The starting design is a nanobody seated against the helices and loops of a DUF4325 domain-containing protein from Leuconostoc.

Target: MIVYVHDIVEDSFSPIFGKLLWQEVEKNGNVVRESEITLDFYGIDGFTTLFFNAMFIEIKEKYAKEQALKIIDKIIIKNIGDNDVKTFYRSQRGIKSKIDPENV

Starting nanobody: QVQLQESGGGLVQPGGSLRLSCAASGSTFSISTVGWYRQAPGKQREPVAISETDGDTKYAEPVKGRFTISRDNAQNKVYLQMNSLKPEDTAVYYCWLVPEATFKESWGQGTQVTVSS

Folding the sequences together gives this model.
């Protein structure tokens, strides 16, 4: 599935919109059954680690450890600026460490 | 909850400079993302600058190269140095803080910045 981030997110700094983004992804389809979840960042930038942490915590809190890790690994980011790419993967690495501290 | 108090606003000519300060209460400042938003009359509040706990900074496009955010974890303060000010920068500037552990946003009461001839 493809989710267009700028259709949902008004404030790329805000953890409220990070949480909202994932809630809208869940409404868009069945994330457990999807092979890929594409987030398209065209038209918006300046994302914080705080934003992506709030997005990822929605996954951690809803799913068991192994399922949460599988869902996170399905996320594909497109049309994202280099600085926001680094922020995304820093947040992803951090949440994976919290989900499975022994495998980091 | 963290209490935030801004200072340093005022009236300045176009091309001038101001430095905003924000003092934060509590012990979570060093593990919090801090930043600045602004709201011009009749407009929505918009992000300006952010300082993350790892030292990374982000800026809204209209202020890049003119504004600099900095933080002092020892004094629980965040600053916004505003250079080359334009009339479009006229707004109430709000300090903003979010502890990474809770995601619970705290907002200051705002400080007025007016850029006018």
């Amino acid at each position: 599935m493809i989710v267009y981030v700028h259709d949902i997110v008004e404030d790329s700094f805000s953890p409220i919109f990070g949480k909202l983004l994932w809630q809208e992804v869940e409404k868009n389809g069945n994330v457990v059954r999807e092979s890929e979840i594409t987030l398209d960042f065209y038209g918006i930038d300046g994302f914080t680690t705080l934003f992506f942490n709030a997005m990822f915590i929605e996954i951690k809190e809803k799913y068991a450890k192994e399922q949460a890790l599988k869902i996170i690994d399905k996320i594909i980011i497109k049309n994202i600026g280099d600085n926001d790419v680094k922020t995304f993967y820093r947040s992803q690495r951090g949440i994976k460490s919290k989900i499975d501290p022994e495998n980091v | 909850q963290v209490q935030l108090q801004e200072s340093g606003g005022g009236l300045v000519q176009p091309g001038g400079s101001l430095r905003l300060s924000c003092a934060a209460s509590g012990s979570t400042f060093s593990i919090s993302t801090v930043g600045w938003y602004r709201q011009a009359p009749g407009k929505q509040r918009e992000p300006v600058a952010i300082s993350e706990t790892d030292g990374d900074t982000k800026y809204a496009e209209p202020v890049k190269g003119r504004f600099t955010i900095s933080r002092d974890n020892a004094q629980n303060k965040v600053y916004l140095q505003m250079n080359s000010l334009k009339p479009e920068d006229t707004a109430v500037y709000y300090c903003w803080l979010v502890p990474e552990a809770t995601f619970k946003e705290s907002w200051g009461q705002g400080t007025q910045v007016t850029v006018s001839s």

The structures and binding effects described here may be plausible, but they are computed, not measured. Numbering is sequential along each chain, not by antibody convention, and residues are the binder's unless marked as the target's.

Y37, P47, I50 and W96 gather around target F13, while T33, W96, V98 and F103 meet target L50. In CDR2, E52, D54 and K58 supply polar contacts. Each design is built on the best so far, called the template.

The first design combines V98A and E100D in CDR3, where V98 rests on target L50 and E100 grazes it. The pair weakens predicted binding. D100 gains a salt bridge to target R90, but A98 has no steady contact, the pose shifts and Y37 leaves target D11. The new bridge apparently cannot repay these losses.

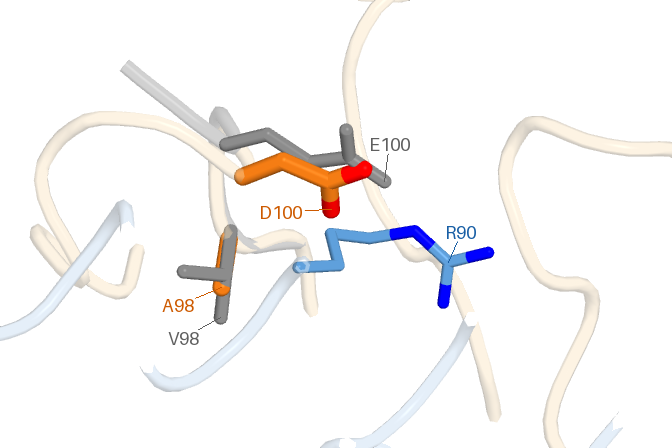
V98A and E100D with target R90, the old binder overlaid on the new pose; old side chains are gray, new ones orange and target residues blue. In every panel, a dashed line is a polar contact in that particular model; the description keeps to bonds found in a majority of the models.

T33E and F103H alter two neighbors of target L50, with F103 also covering target P15, N53, A54 and I57. Once they are made, the modelled interaction is severely undermined. No reliable pose emerges, perhaps because polar groups suit this largely nonpolar patch poorly.

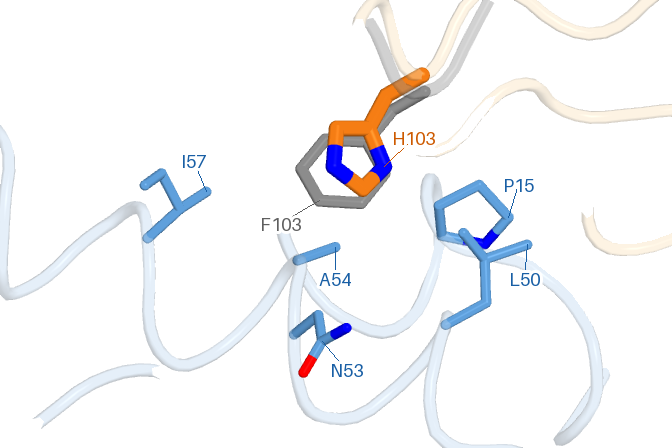
F103H overlaid on the earlier pose, with target P15, L50, N53, A54 and I57.

D56G removes a CDR2 side chain that brushes target T87 and R90. Here the substitution keeps predicted binding about steady, and the template stays. G56 has no lasting contact and E105 leaves target I16, suggesting that neither contact contributes much.

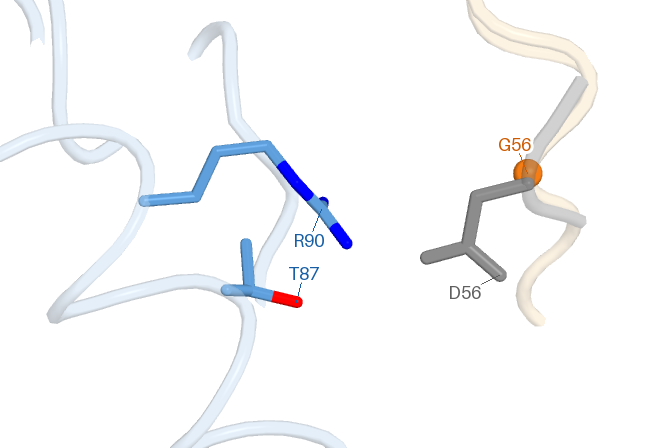
D56G with target T87 and R90.

E105F replaces a CDR3 glutamate that hydrogen-bonds to target S14 and lies against target I16. This variant is a weaker predicted binder than the template. The new ring meets target L50 in a shifted pose, and Y37 loses target D11 and F13. The added nonpolar contact seems to come at the framework's expense.

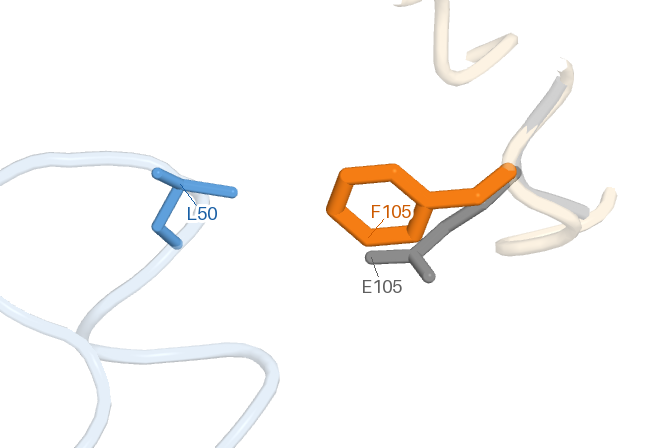
E105F with target L50, the old binder overlaid on the new pose.

E52N comes with E100A. E52 touches target T48 and hydrogen-bonds to the side chain and backbone of target T49, while E100 skims target L50. The pair is expected to weaken binding. Neither new residue holds a contact; asparagine may be too short to reach, though either substitution could be responsible.

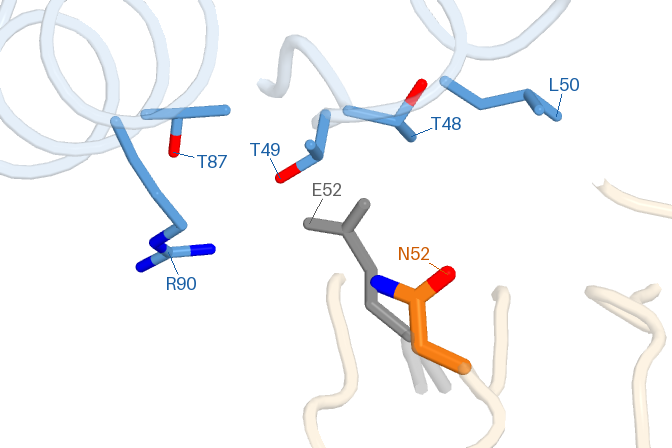
E52N with target T48, T49, L50, T87 and R90.

K58Y and F103W change the ring over target L50 and a lysine that bridges to target D84 and hydrogen-bonds to target T87 and the target F47 backbone. Together they greatly weaken predicted binding. The binder cannot be placed with confidence. Tyrosine cannot form the salt bridge, and tryptophan may crowd its patch.

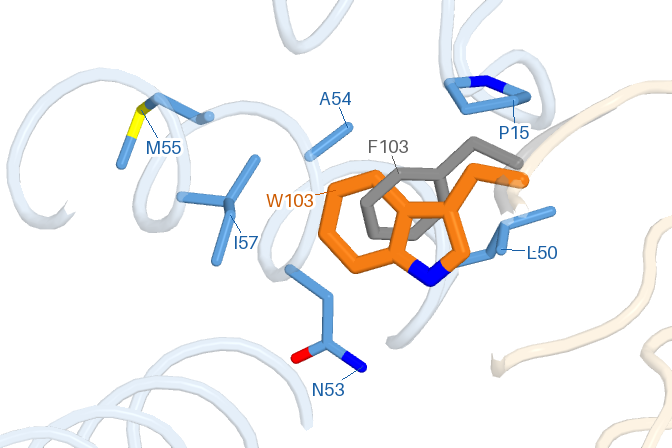
F103W overlaid on the earlier pose, with target P15, L50, A54 and I57.

E52Y and K58L replace the CDR2 partners of target T49 and D84, respectively. With both in place, the computed interaction is badly undermined. The pose is uncertain, plausibly because leucine offers none of lysine's polar bonds and tyrosine needs more room than glutamate.

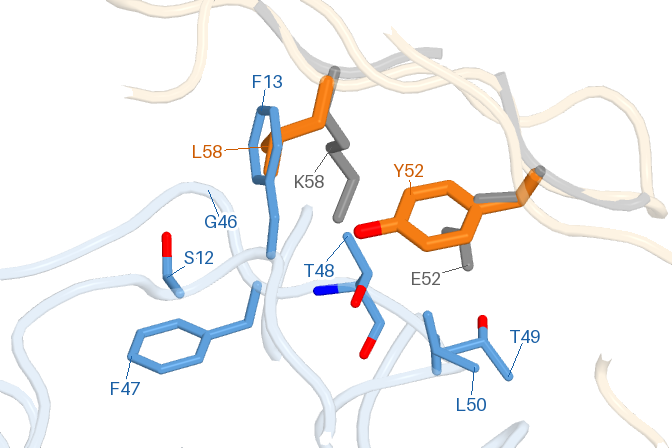
E52Y and K58L overlaid on the earlier pose, with target F13, F47, T48 and T49.

D56Y, at the fringe near target T87 and R90, is paired with E105F, which removes the partner of target S14. Here the combination sharply lowers predicted binding. No dependable pose results. The drop exceeds that of E105F alone, so the bulky tyrosine probably adds a cost.

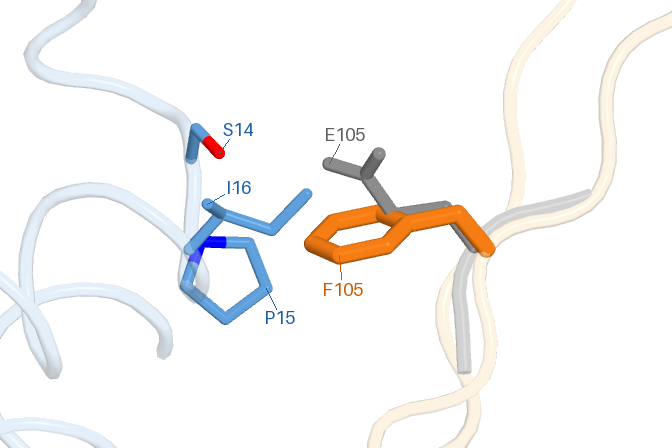
E105F overlaid on the earlier pose, with target S14, P15 and I16.

I50N and V98A change a CDR2 isoleucine lying against target F13 and T48 and the valine on target L50. This variant is predicted to be a much stronger binder than the template, and replaces it. N50 keeps both contacts and adds a hydrogen bond to the target G46 backbone, while A98 only grazes target L50. K64 gains a salt bridge to target D45, and K58 reaches target N83. An amide satisfying a loop's backbone is an attractive explanation, although I50N is not tested alone.

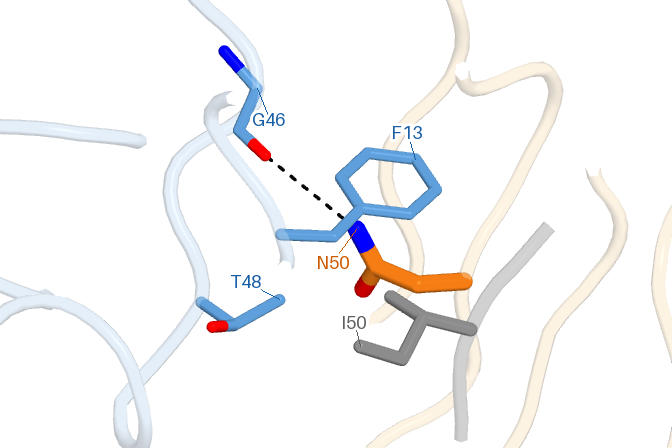
I50N with target F13, G46 and T48.

T57I alters a CDR2 residue with no steady contact, and A98K the alanine just touching target L50. The pair is expected to weaken binding greatly. The model settles on no trustworthy pose; a long, charged lysine probably fits badly beside the target's leucine.

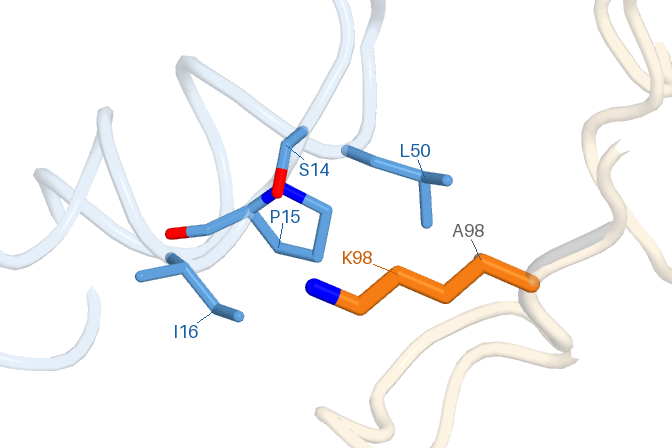
A98K overlaid on the earlier pose, with target S14, P15, I16 and L50.

W96Q and F103L remove two CDR3 rings, one spanning target F13 and L50, the other covering the patch around target A54. They weaken predicted binding by a wide margin. Q96 scarcely reaches target L50, and L103 keeps only target N53, A54 and I57. The hydrogen bonds to target D11 and G46 also go, suggesting that the binder's whole seating loosens.

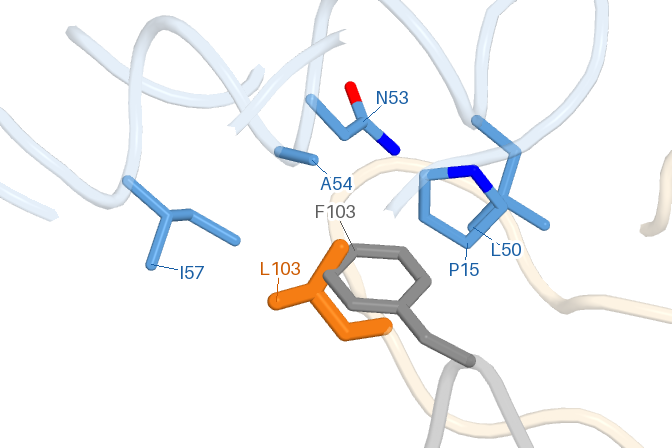
F103L with target P15, L50, N53, A54 and I57.

E52G removes the side chain bonded to target T49, and D56S shortens one that skims target T87. Once they are made, the modelled interaction is preserved roughly as in the template, which stays. Neither new residue holds a contact, but K58 settles against target F47 and A98 against target L50. The E52 hydrogen bonds thus appear dispensable in this background.

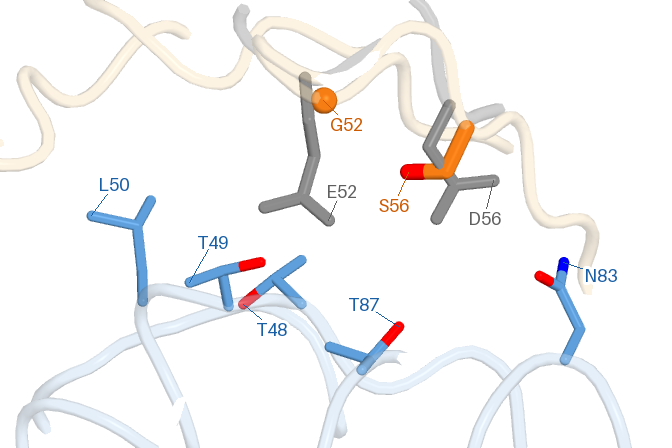
E52G and D56S with target T48, T49, L50, N83 and T87.

F103L now comes alone, replacing the ring on target P15, L50, N53, A54 and I57. Here it raises predicted binding and joins the template. Leucine touches only target P15, L50 and A54, so the contacts do not explain the gain, though a smaller nonpolar group may fit more easily. This points to W96Q as the cause of the earlier pair's loss.

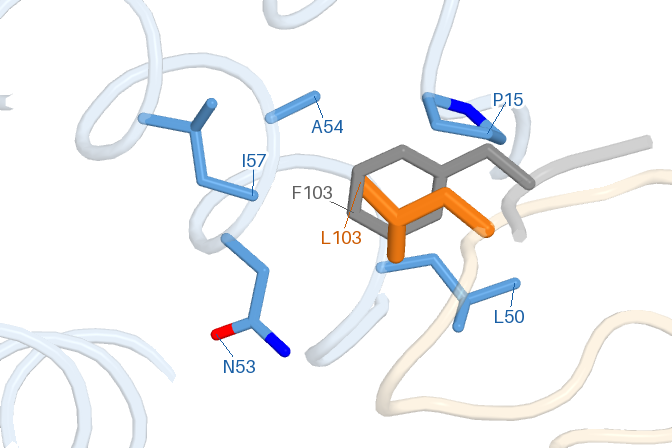
F103L with target P15, L50, N53, A54 and I57.

T33L enlarges a CDR1 residue on target T48 and L50, while L103A trims the leucine on target P15, L50 and A54. The variant is a weaker predicted binder than the template. L33 keeps its contacts, but A103 retains only target P15, and N50 loses its backbone bond. Alanine is probably too small to cover the patch.

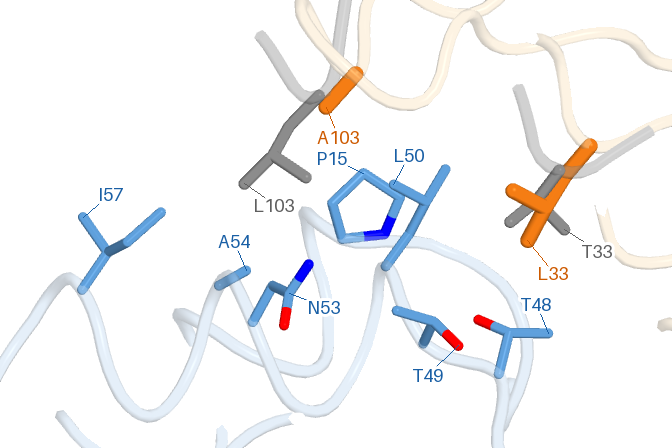
T33L and L103A with target P15, T48, L50 and A54.

A98L enlarges the alanine that now rests on target L50. It is expected to weaken binding severely. No convincing pose is found. Since leucine is also nonpolar, lack of room is the likely reason.

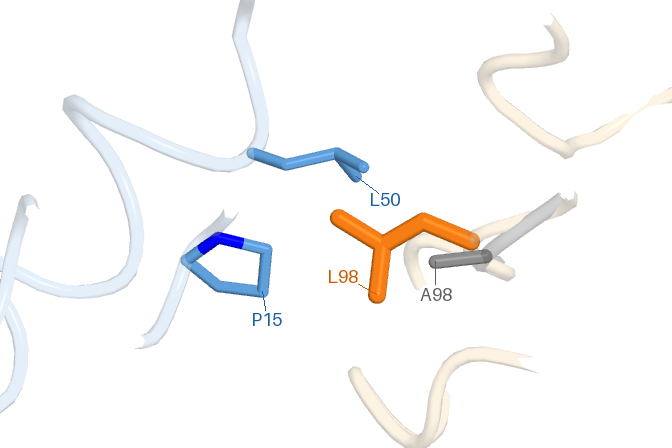
A98L overlaid on the earlier pose, with target P15 and L50.

L103E puts an acid where leucine meets target P15, L50 and A54. It greatly weakens predicted binding. The placement becomes unreliable, presumably because a carboxylate would shed water here without finding a compensating partner.

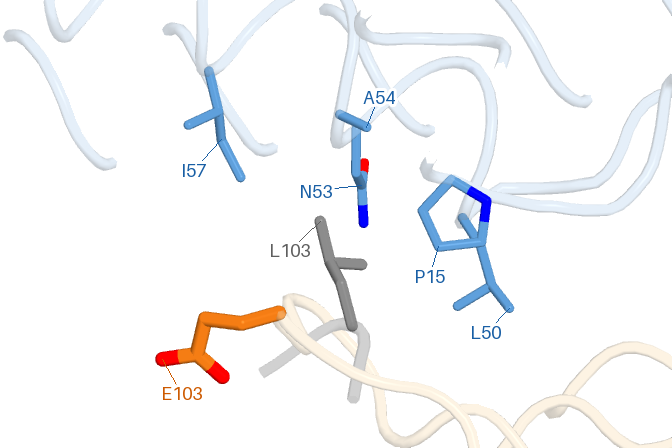
L103E overlaid on the earlier pose, with target P15, L50, N53, A54 and I57.

E52R reverses the charge of the residue touching target T48 and bonded to target T49. Once it is made, the computed interaction is heavily undermined. The pose is unresolved. Because glycine is tolerated here, arginine's bulk or repulsion from target R90 is a likelier cause than lost hydrogen bonds.

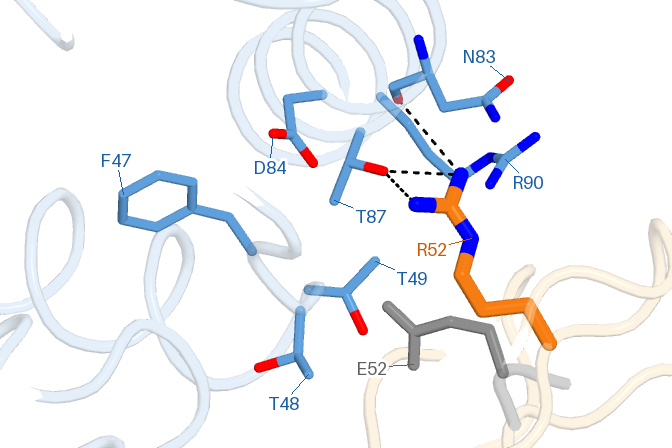
E52R with target T48, T49, D84, T87 and R90.

T28V changes a CDR1 residue without steady contact, and N50I restores isoleucine where asparagine bonds to the target G46 backbone. Here the pair steeply lowers predicted binding. V28 stays uninvolved, and I50 still meets target F13 and T48 but cannot make the hydrogen bond. This supports a role for the amide, without excluding an effect of T28V.

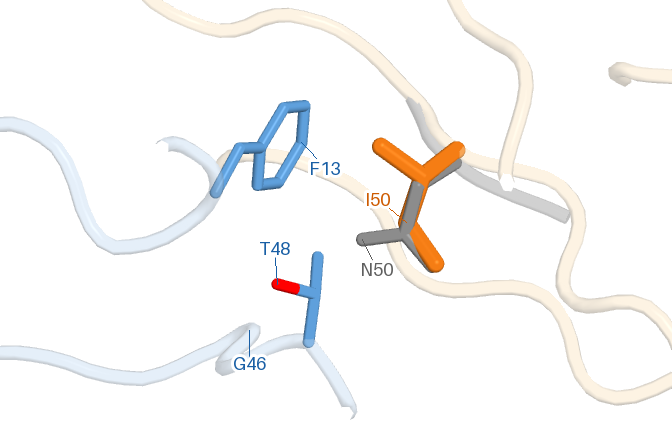
N50I with target F13, G46 and T48.

N50R and T53E replace the CDR2 hydrogen-bond partners of target G46 and R90, respectively. This variant is a far weaker predicted binder than the template. R50 keeps target F13 and T48 but bonds to the target F47 backbone instead, E53 has no steady contact, and E105 loses its bond to target S14. The longer arginine may disturb the fit, though the effects cannot be separated.

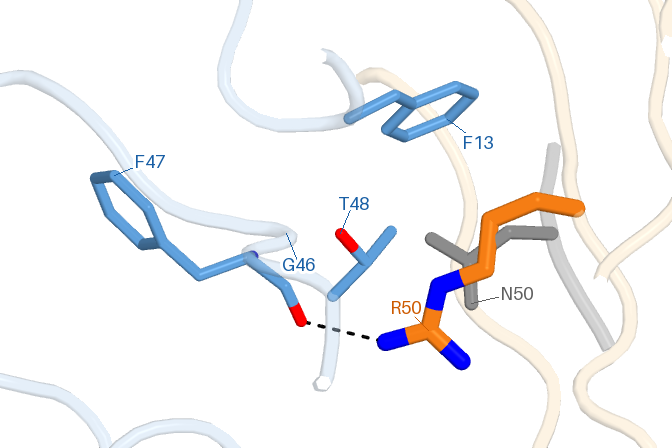
N50R with target F13, G46, F47 and T48.

The best design carries I50N, V98A and F103L. It is predicted to bind far better than the start, with a confidently modelled interface.

Best design: QVQLQESGGGLVQPGGSLRLSCAASGSTFSISTVGWYRQAPGKQREPVANSETDGDTKYAEPVKGRFTISRDNAQNKVYLQMNSLKPEDTAVYYCWLAPEATLKESWGQGTQVTVSS

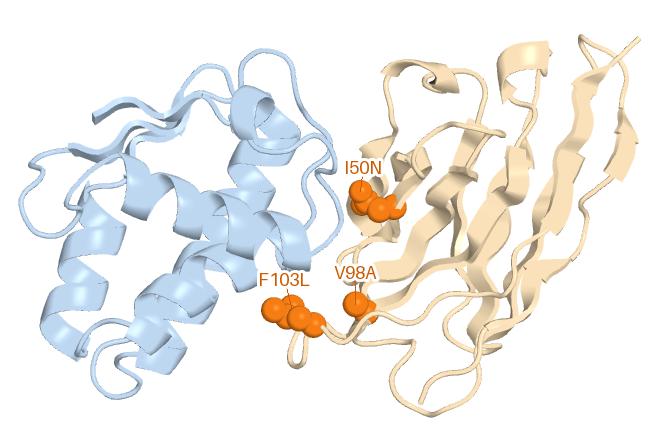
The final complex, target pale blue and binder pale orange, with the side chains changed by I50N, V98A and F103L as orange spheres.

The predictions favor a binder that covers target F13 and L50 with closely sized, mostly nonpolar side chains. Y37 and P47 lie on target F13, W96 spans both residues, and position 98 stays small. At 103, leucine is preferred to phenylalanine. Around this core, the favored design uses polar groups: a short amide at 50 for the target G46 backbone, lysines at 58 and 64 for target D84 and D45, the Y37 hydroxyl for target D11, and E105 for target S14. Positions 52 and 56 can tolerate very small residues.

The predictions argue against bulk at 98, an acid at 103, arginine at 52 and phenylalanine at 105. With less certainty, since the substitutions come in pairs, they also discourage replacing N50, K58 or W96, or shrinking 103 to alanine.